The target is a plasmid stabilization protein from Moraxella.

Target sequence: MSDYHIEYSPESQLNLEKIAQYYVDVLGYEQAMNLMERIFVAIDSLSFMPMRCPKVHWHSHIHKLVVPSLPYVAYFTISQNPINRVEILQIMHGSKSDAKLIEHYQGFTAF

Starting nanobody, numbered sequentially along the chain: QVQLQESGGGLVQPGGSLRLSCAASGTTRFYFANGWYRQAPGKERELVASITNEILTLYAESVEGRFTISRDNVKNTLYLQMNSLKPEDTAMYYCRDRFRDSWGQGTQVTVSS

Predicted complex (target, then binder):
Amino acid sequence: MSDYHIEYSPESQLNLEKIAQYYVDVLGYEQAMNLMERIFVAIDSLSFMPMRCPKVHWHSHIHKLVVPSLPYVAYFTISQNPINRVEILQIMHGSKSDAKLIEHYQGFTAF
Amino acid sequence: QVQLQESGGGLVQPGGSLRLSCAASGTTRFYFANGWYRQAPGKERELVASITNEILTLYAESVEGRFTISRDNVKNTLYLQMNSLKPEDTAMYYCRDRFRDSWGQGTQVTVSS
């Protein structure tokens, strides 16, 4: 079974930087990196059968992954042409409203 | 077991540049967060820079804008490009694989006129 190549959008990279800085400020570097590694492990799992993750109800091509045991959700798209690819669009705290995501992505067409 | 070997240290004038390398050996590659730390005489070891999955980079405030961490997964090597070096950058520099909590032996950087 072919694995998917995982790519991070500029927005998702900024999300990760903000999440990391928050944990560094609250917990210190070592504990923050332990938590960030758990987020990366969860996202890396999308290289295998990413379609197992449900689509969001507000978009026909966007899927979400709830990070196990952490309050984070990764939003991503899947494409298979020209290669098997997962693009991480956003990584957000699960308590935040979808309203800004819906507005931002309402016309988005994943390739 | 991963073995880490640093290189690229030396004596350099203020304002100069050095590129540190950390080669990982054994059967495993760098994975997750890896980084460079430094220890000046009489001080505690401190994080200089870290990189996770080639995406998340973090820098000590004192080096931000001057140092760049990168990783070459083909060569299994971690780099630290150090520009605009200052005397306060003088220290023994250590590479770390956080996943295995493994450290290199260190490479000395001395910035002096």

All structures and outcomes here are computed by a structure prediction model, and none is a measurement of binding.

The first step combines F32Y in CDR1 with T52N and L56V in CDR2, and is predicted to be deleterious. In the parent sequence, all three positions touch the target's Phe40, and binder Leu56 also reaches Glu17, Ala20, Met33 and Met36. The variant cannot be placed reliably. Added polarity and a shorter side chain may suit this largely nonpolar patch poorly, but the changes cannot be judged separately.

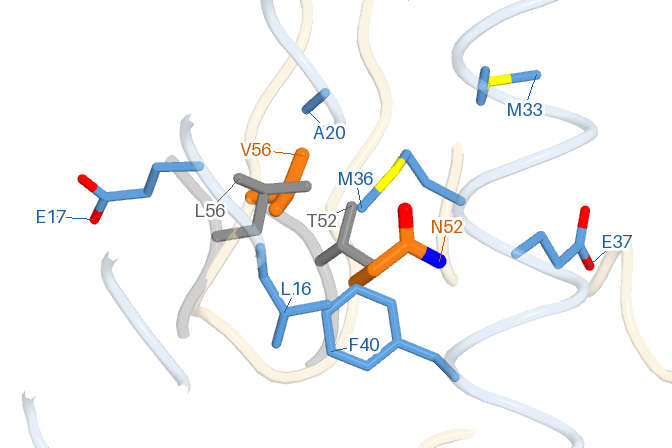
L56V and T52N near target Met33, Met36 and Phe40, with old side chains gray, new ones orange and target residues blue. Here and below, any dashes link polar atoms that lie close in one sampled model; only those that persist from model to model count as bonds in the text.

F32T alone is predicted to be neutral. Binder Phe32 lies against target Glu37, Phe40 and Val41, whereas threonine makes no lasting contact, and binder Ile55 picks up Phe40. The ring appears dispensable. The parent sequence stays, as it does after every neutral or deleterious step.

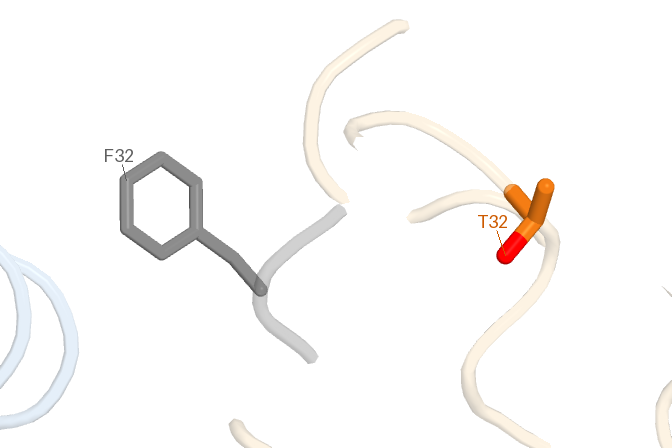
F32T, with the old binder laid onto the new pose and no target residue close enough to draw.

Together, S50R, I55L and R98I are predicted to be strongly deleterious. In the parent sequence, binder Ser50 hydrogen-bonds to target Tyr29, Ile55 touches Tyr8 and Gln13, and Arg98 in CDR3 forms salt bridges with Glu30 and Glu37. A long arginine may not fit where serine sits, though without a dependable pose this is a guess.

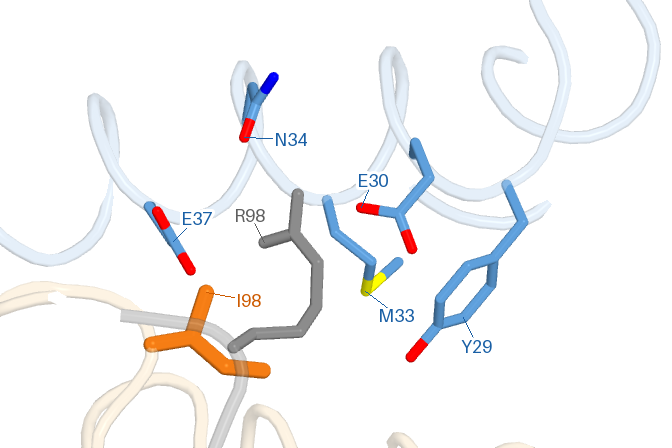
R98I beside target Glu30, Met33, Asn34 and Glu37.

The pair L58Y and R96T is predicted to be neutral. At CDR2 position 58, tyrosine keeps leucine's contact with target Tyr29 but not with Met33. Threonine gives up the salt bridge from binder Arg96 to target Glu30, perhaps tolerably because binder Arg98 still pairs with that glutamate.

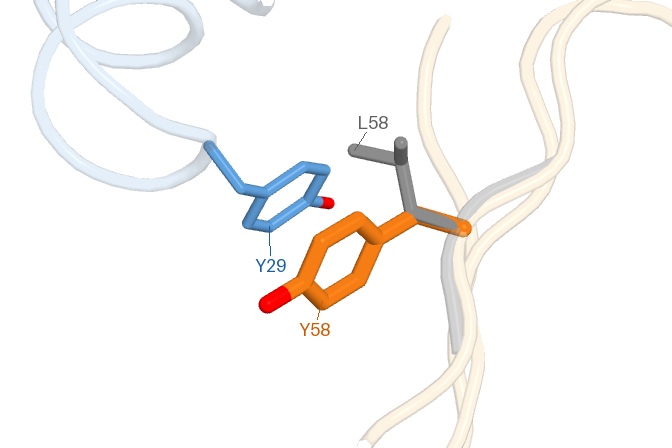
L58Y beside target Tyr29, with the old binder laid onto the new pose.

For R98L, the prediction is neutral. Arginine's salt bridges and its hydrogen bonds to target Asn34 and the Glu30 backbone give way to leucine resting against Glu30 and Met33. Binder Tyr31 gains a hydrogen bond to target Glu37, which may compensate. Despite its many contacts, Arg98 looks replaceable.

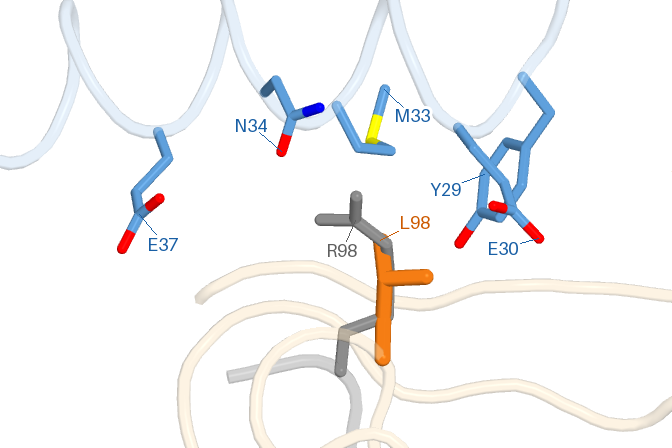
R98L among target Glu30, Met33, Asn34 and Glu37.

The next step, S50K with L56M and R96H, is predicted to be deleterious. It alters the binder's hydrogen bond to target Tyr29, its leucine in the nonpolar patch and a salt bridge to Glu30 all at once. The model finds no convincing arrangement, so the cause remains open.

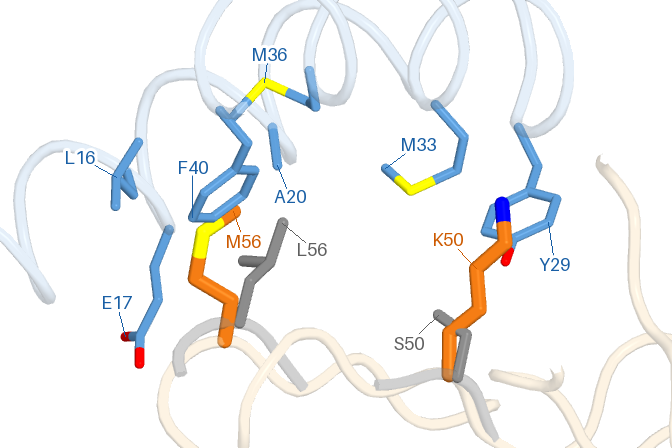
L56M and S50K near target Tyr29, Met33 and Phe40, with the variant laid onto the earlier design's pose.

F32G, T52V and L58N in combination are predicted to be deleterious. The variant's position on the target is uncertain. Since binder Phe32 has already seemed dispensable, one possible cost is the polar asparagine replacing Leu58, which covers target Tyr29 and Met33.

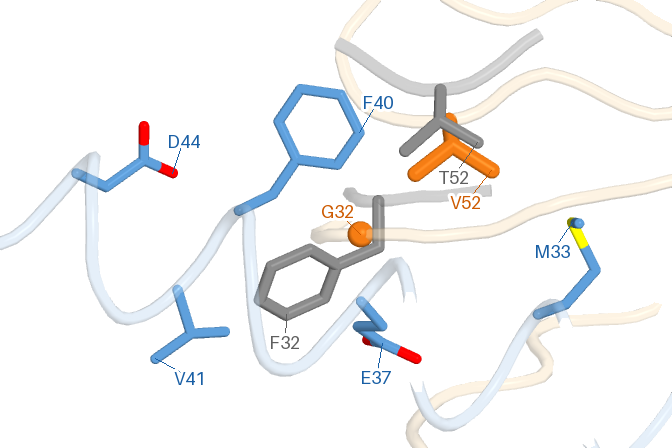
F32G and T52V near target Met33, Glu37, Phe40 and Val41.

F30R with T52V is predicted to be beneficial. Binder Phe30 in CDR1 has no stable contact, while arginine reaches target Asp44 and forms a salt bridge. Valine, similar in shape to threonine but without the hydroxyl, keeps target Phe40 and adds Met33. Both fit the local chemistry, and either could account for the gain. This variant becomes the parent sequence.

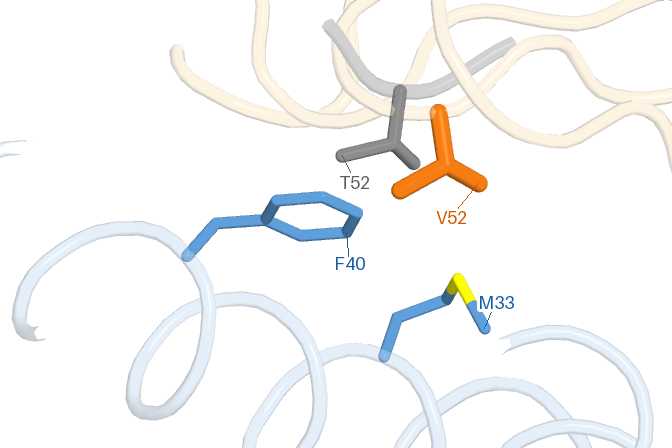
T52V beside target Met33 and Phe40.

A33L, N53W and R98Y are predicted to be strongly deleterious as a set. Binder Ala33 only grazes target Tyr29 and Met33, Asn53 sits against Phe40, and Arg98 pairs with the glutamates. Bulky replacements could crowd the target's helix, but there is no reliable pose to confirm it.

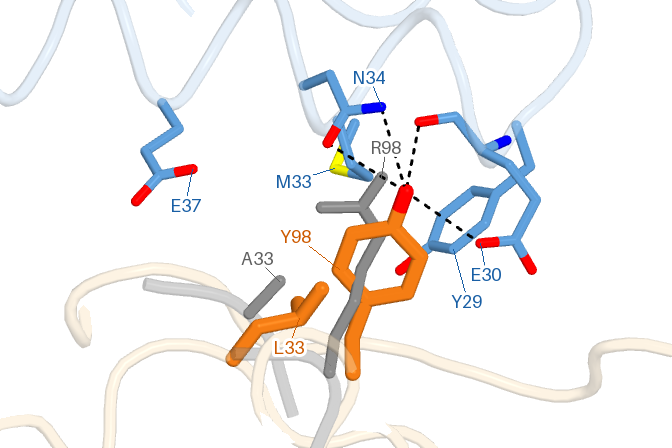
R98Y and A33L near target Tyr29, Glu30, Met33 and Glu37.

Combining Y31V, A33K and N53G is predicted to be beneficial. Lysine reaches target Glu37 and forms a salt bridge that alanine cannot. Glycine keeps only a faint contact with target Phe40, and position 31 has no consistent contact before or after. Binder Val52 adds target Met36 and Glu37, while the Arg30 salt bridge and the Ser50 contacts with target Tyr29 drop out. The new charge pair is a plausible contributor, though it is not isolated here. All three changes are carried forward.

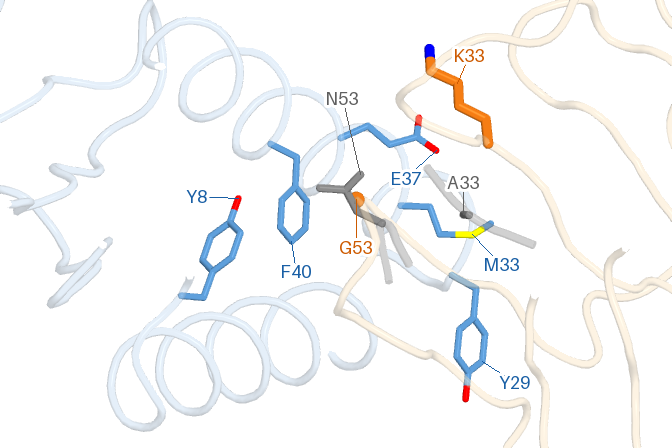
A33K and N53G near target Met33, Glu37 and Phe40.

The step with K33H, I55Y and L56M is predicted to be strongly deleterious. Histidine is shorter than lysine and mostly uncharged, so it probably cannot maintain the salt bridge to target Glu37. The other changes alter the binder's packing around target Phe40. With no trustworthy pose, their shares are unknown.

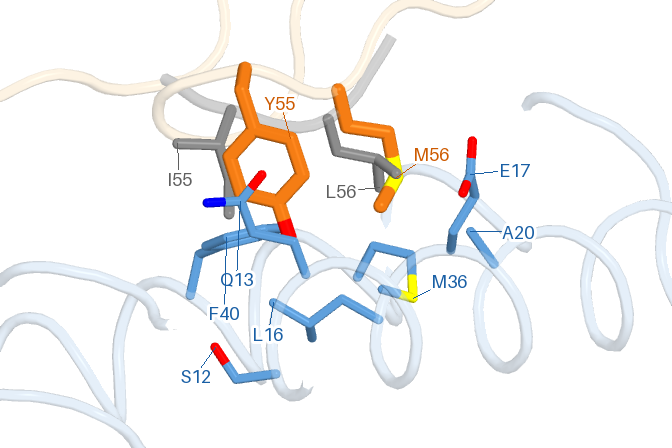
L56M and I55Y near target Gln13, Leu16, Met36 and Phe40.

On its own, E54P in CDR2 is predicted to be beneficial. Glutamate makes no persistent contact, whereas proline lies against target Tyr8 and Phe40. Binder Ile55 gains target Gln13 and Leu16, although Val52 loses Glu37 and Phe40. Proline likely offers the aromatic rings a nonpolar surface and may stiffen the loop, and it also removes a negative charge near an acidic target face. Pro54 joins the parent sequence.

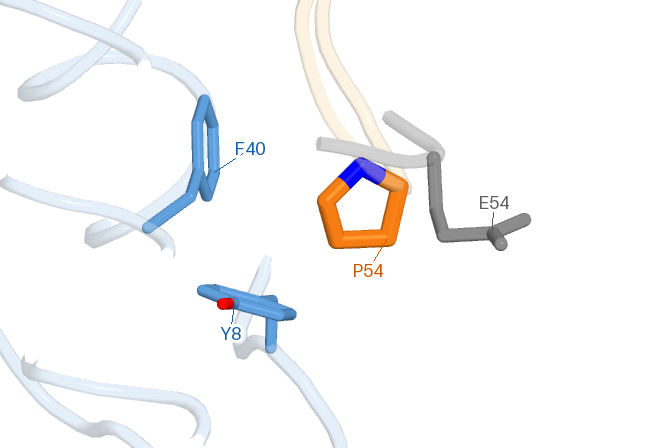
E54P beside target Tyr8 and Phe40.

V52L, P54V and L56W together are predicted to be strongly deleterious. In the parent sequence, binder Val52 meets target Met33, Pro54 meets Tyr8 and Phe40, and Leu56 lies between Ala20 and Met36. The variant has no well-defined placement. All the replacements are hydrophobic, which suggests that size and loop shape matter here too.

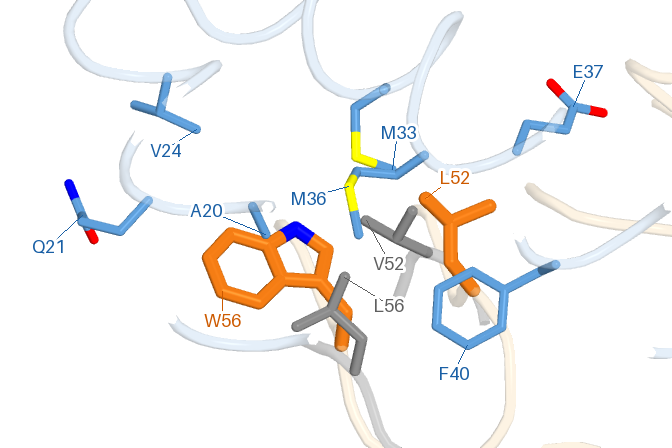
L56W and V52L near target Ala20, Met33, Met36 and Phe40.

For I55V with R96H and R98L, the prediction is strongly deleterious. Valine loses isoleucine's contact with target Leu16. Both CDR3 salt bridges to target Glu30 vanish, along with the hydrogen bond to it from binder framework Tyr37. Each arginine was replaced earlier without evident cost while the other remained, so leaving Glu30 unpaired may be the problem, although I55V could contribute.

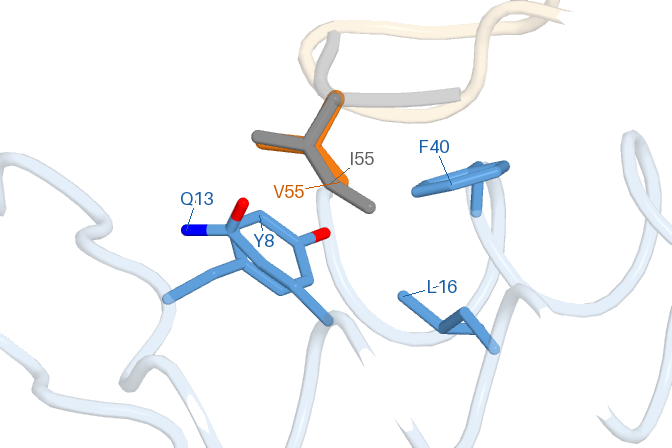
I55V among target Tyr8, Gln13, Leu16 and Phe40.

F32G, R98A and F99V are jointly predicted to be beneficial. Binder Phe32, by now only brushing target Glu37, becomes a glycine without contacts. Alanine gives up the Arg98 salt bridges and just grazes target Met33, and Val99 comes marginally near Glu37 where phenylalanine had no steady partner. Elsewhere, binder Val31 gains target Phe40 and Val41, and Arg30 gains packing against Asp44. Removing bulk may let CDR1 settle closer to the helix while Arg96 still pairs with target Glu30. This is the new parent sequence.

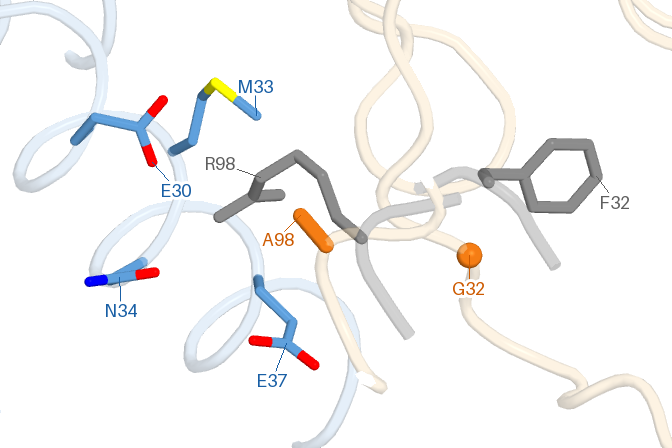
R98A and F32G near target Glu30, Met33, Asn34 and Glu37.

R29K, G53T and Y59D are predicted to be strongly deleterious in combination. In the parent sequence, binder Arg29 forms a salt bridge with target Glu37, Gly53 sits just off Phe40, and the Tyr59 backbone hydrogen-bonds to target Tyr29. Threonine could strain the loop before Pro54, and aspartate adds negative charge, but the pose is too uncertain to support either explanation.

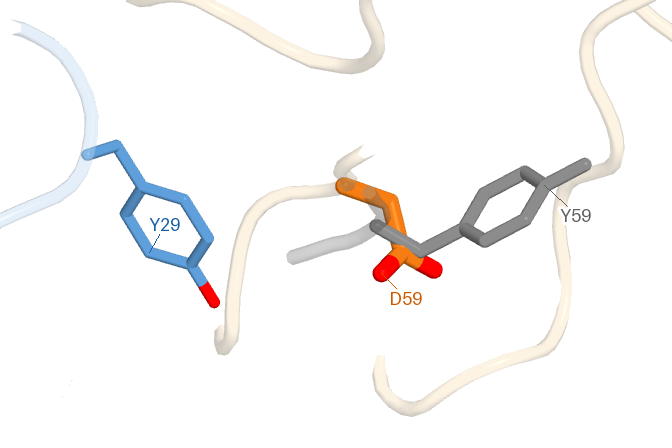
Y59D beside target Tyr29.

The single change I55F is predicted to be neutral. Phenylalanine touches target Tyr8, Gln13, Leu16 and Phe40, just as isoleucine does. The site seems to accept a larger nonpolar side chain without rewarding it, and Ile55 stays.

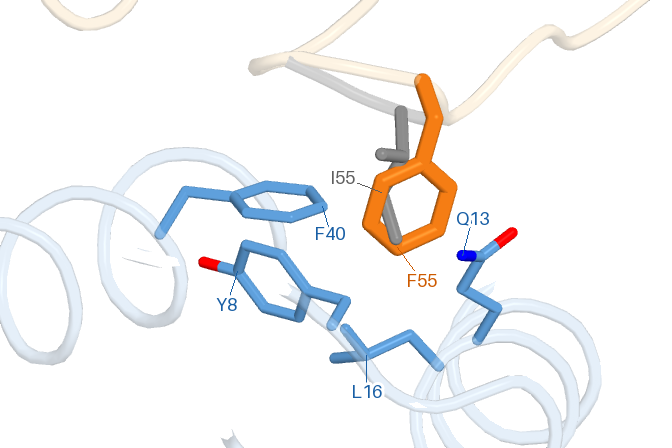
I55F among target Tyr8, Gln13, Leu16 and Phe40.

R96G with A98L is predicted to be deleterious. Glycine removes the remaining salt bridge to target Glu30. Leucine makes firmer contact with target Met33 than alanine does, while binder Ser50 loses its own. The result fits the idea that Glu30 needs a positive partner, though the changes are not separated.

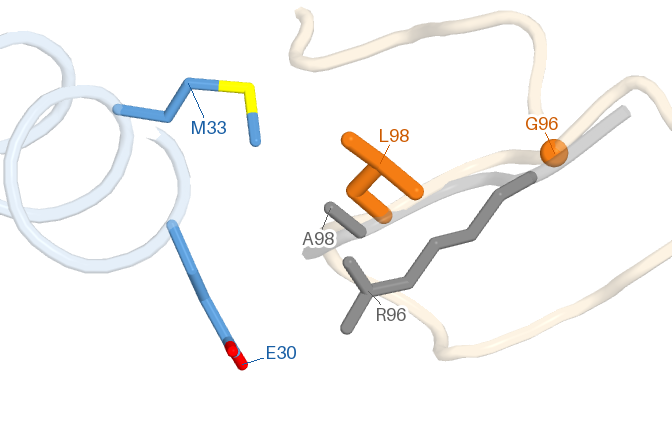
A98L and R96G near target Glu30 and Met33.

K33L by itself is predicted to be strongly deleterious. Binder Lys33 lies along target Met33, hydrogen-bonds to Asn34 and forms a salt bridge with Glu37, and leucine keeps none of this. Binder Arg30 and Val31 also lose their packing against the target. The long, charged side chain therefore appears to anchor CDR1 in a way that a branched, nonpolar one cannot.

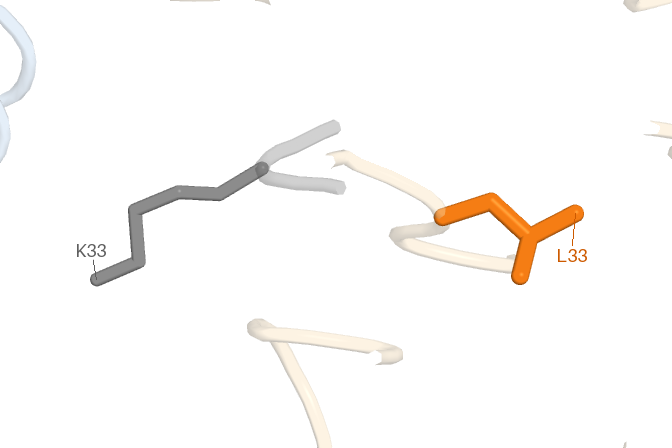
K33L, with the old binder laid onto the new pose and no target residue close enough to draw.

The best design carries F30R, Y31V, F32G, A33K, T52V, N53G, E54P, R98A and F99V. It is predicted to be a large improvement on the start, with a confidently modelled interface.

Final sequence: QVQLQESGGGLVQPGGSLRLSCAASGTTRRVGKNGWYRQAPGKERELVASIVGPILTLYAESVEGRFTISRDNVKNTLYLQMNSLKPEDTAMYYCRDAVRDSWGQGTQVTVSS

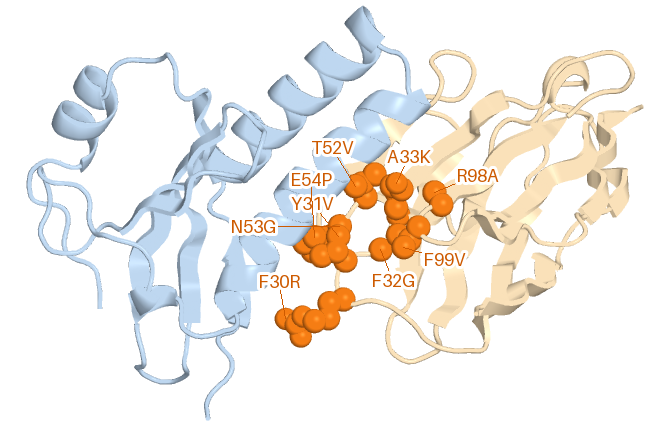
The final complex, with the target pale blue, the binder pale orange and side chains that differ from the start as orange spheres.

For this target, the predictions favor positive side chains along its acidic helical face. Binder Lys33 and Arg29 pair with target Glu37, Arg30 with Asp44, and Arg96 with Glu30, which also takes a hydrogen bond from binder Tyr37. Of these, Lys33 has the most direct support.

Beside those charges, the predictions favor nonpolar side chains of moderate size around target Phe40. Binder Val31, Val52, Pro54, Ile55 and Leu56 all touch it, and between them cover target Tyr8, Leu16, Ala20, Met33, Met36 and Val41. Pro54 helps on its own, and position 55 also accepts phenylalanine. At the edge, binder Leu47 and the Tyr59 backbone hold target Tyr29, and Leu58 meets Val24. Small residues at binder positions 32, 53 and 98 are compatible with this arrangement, though their individual benefit is untested.

The predictions argue against leucine at binder position 33 and against leaving target Glu30 without an arginine. Replacing Leu56 or putting a long basic residue at position 50 also looks risky, with the caveat that these changes appear only alongside others.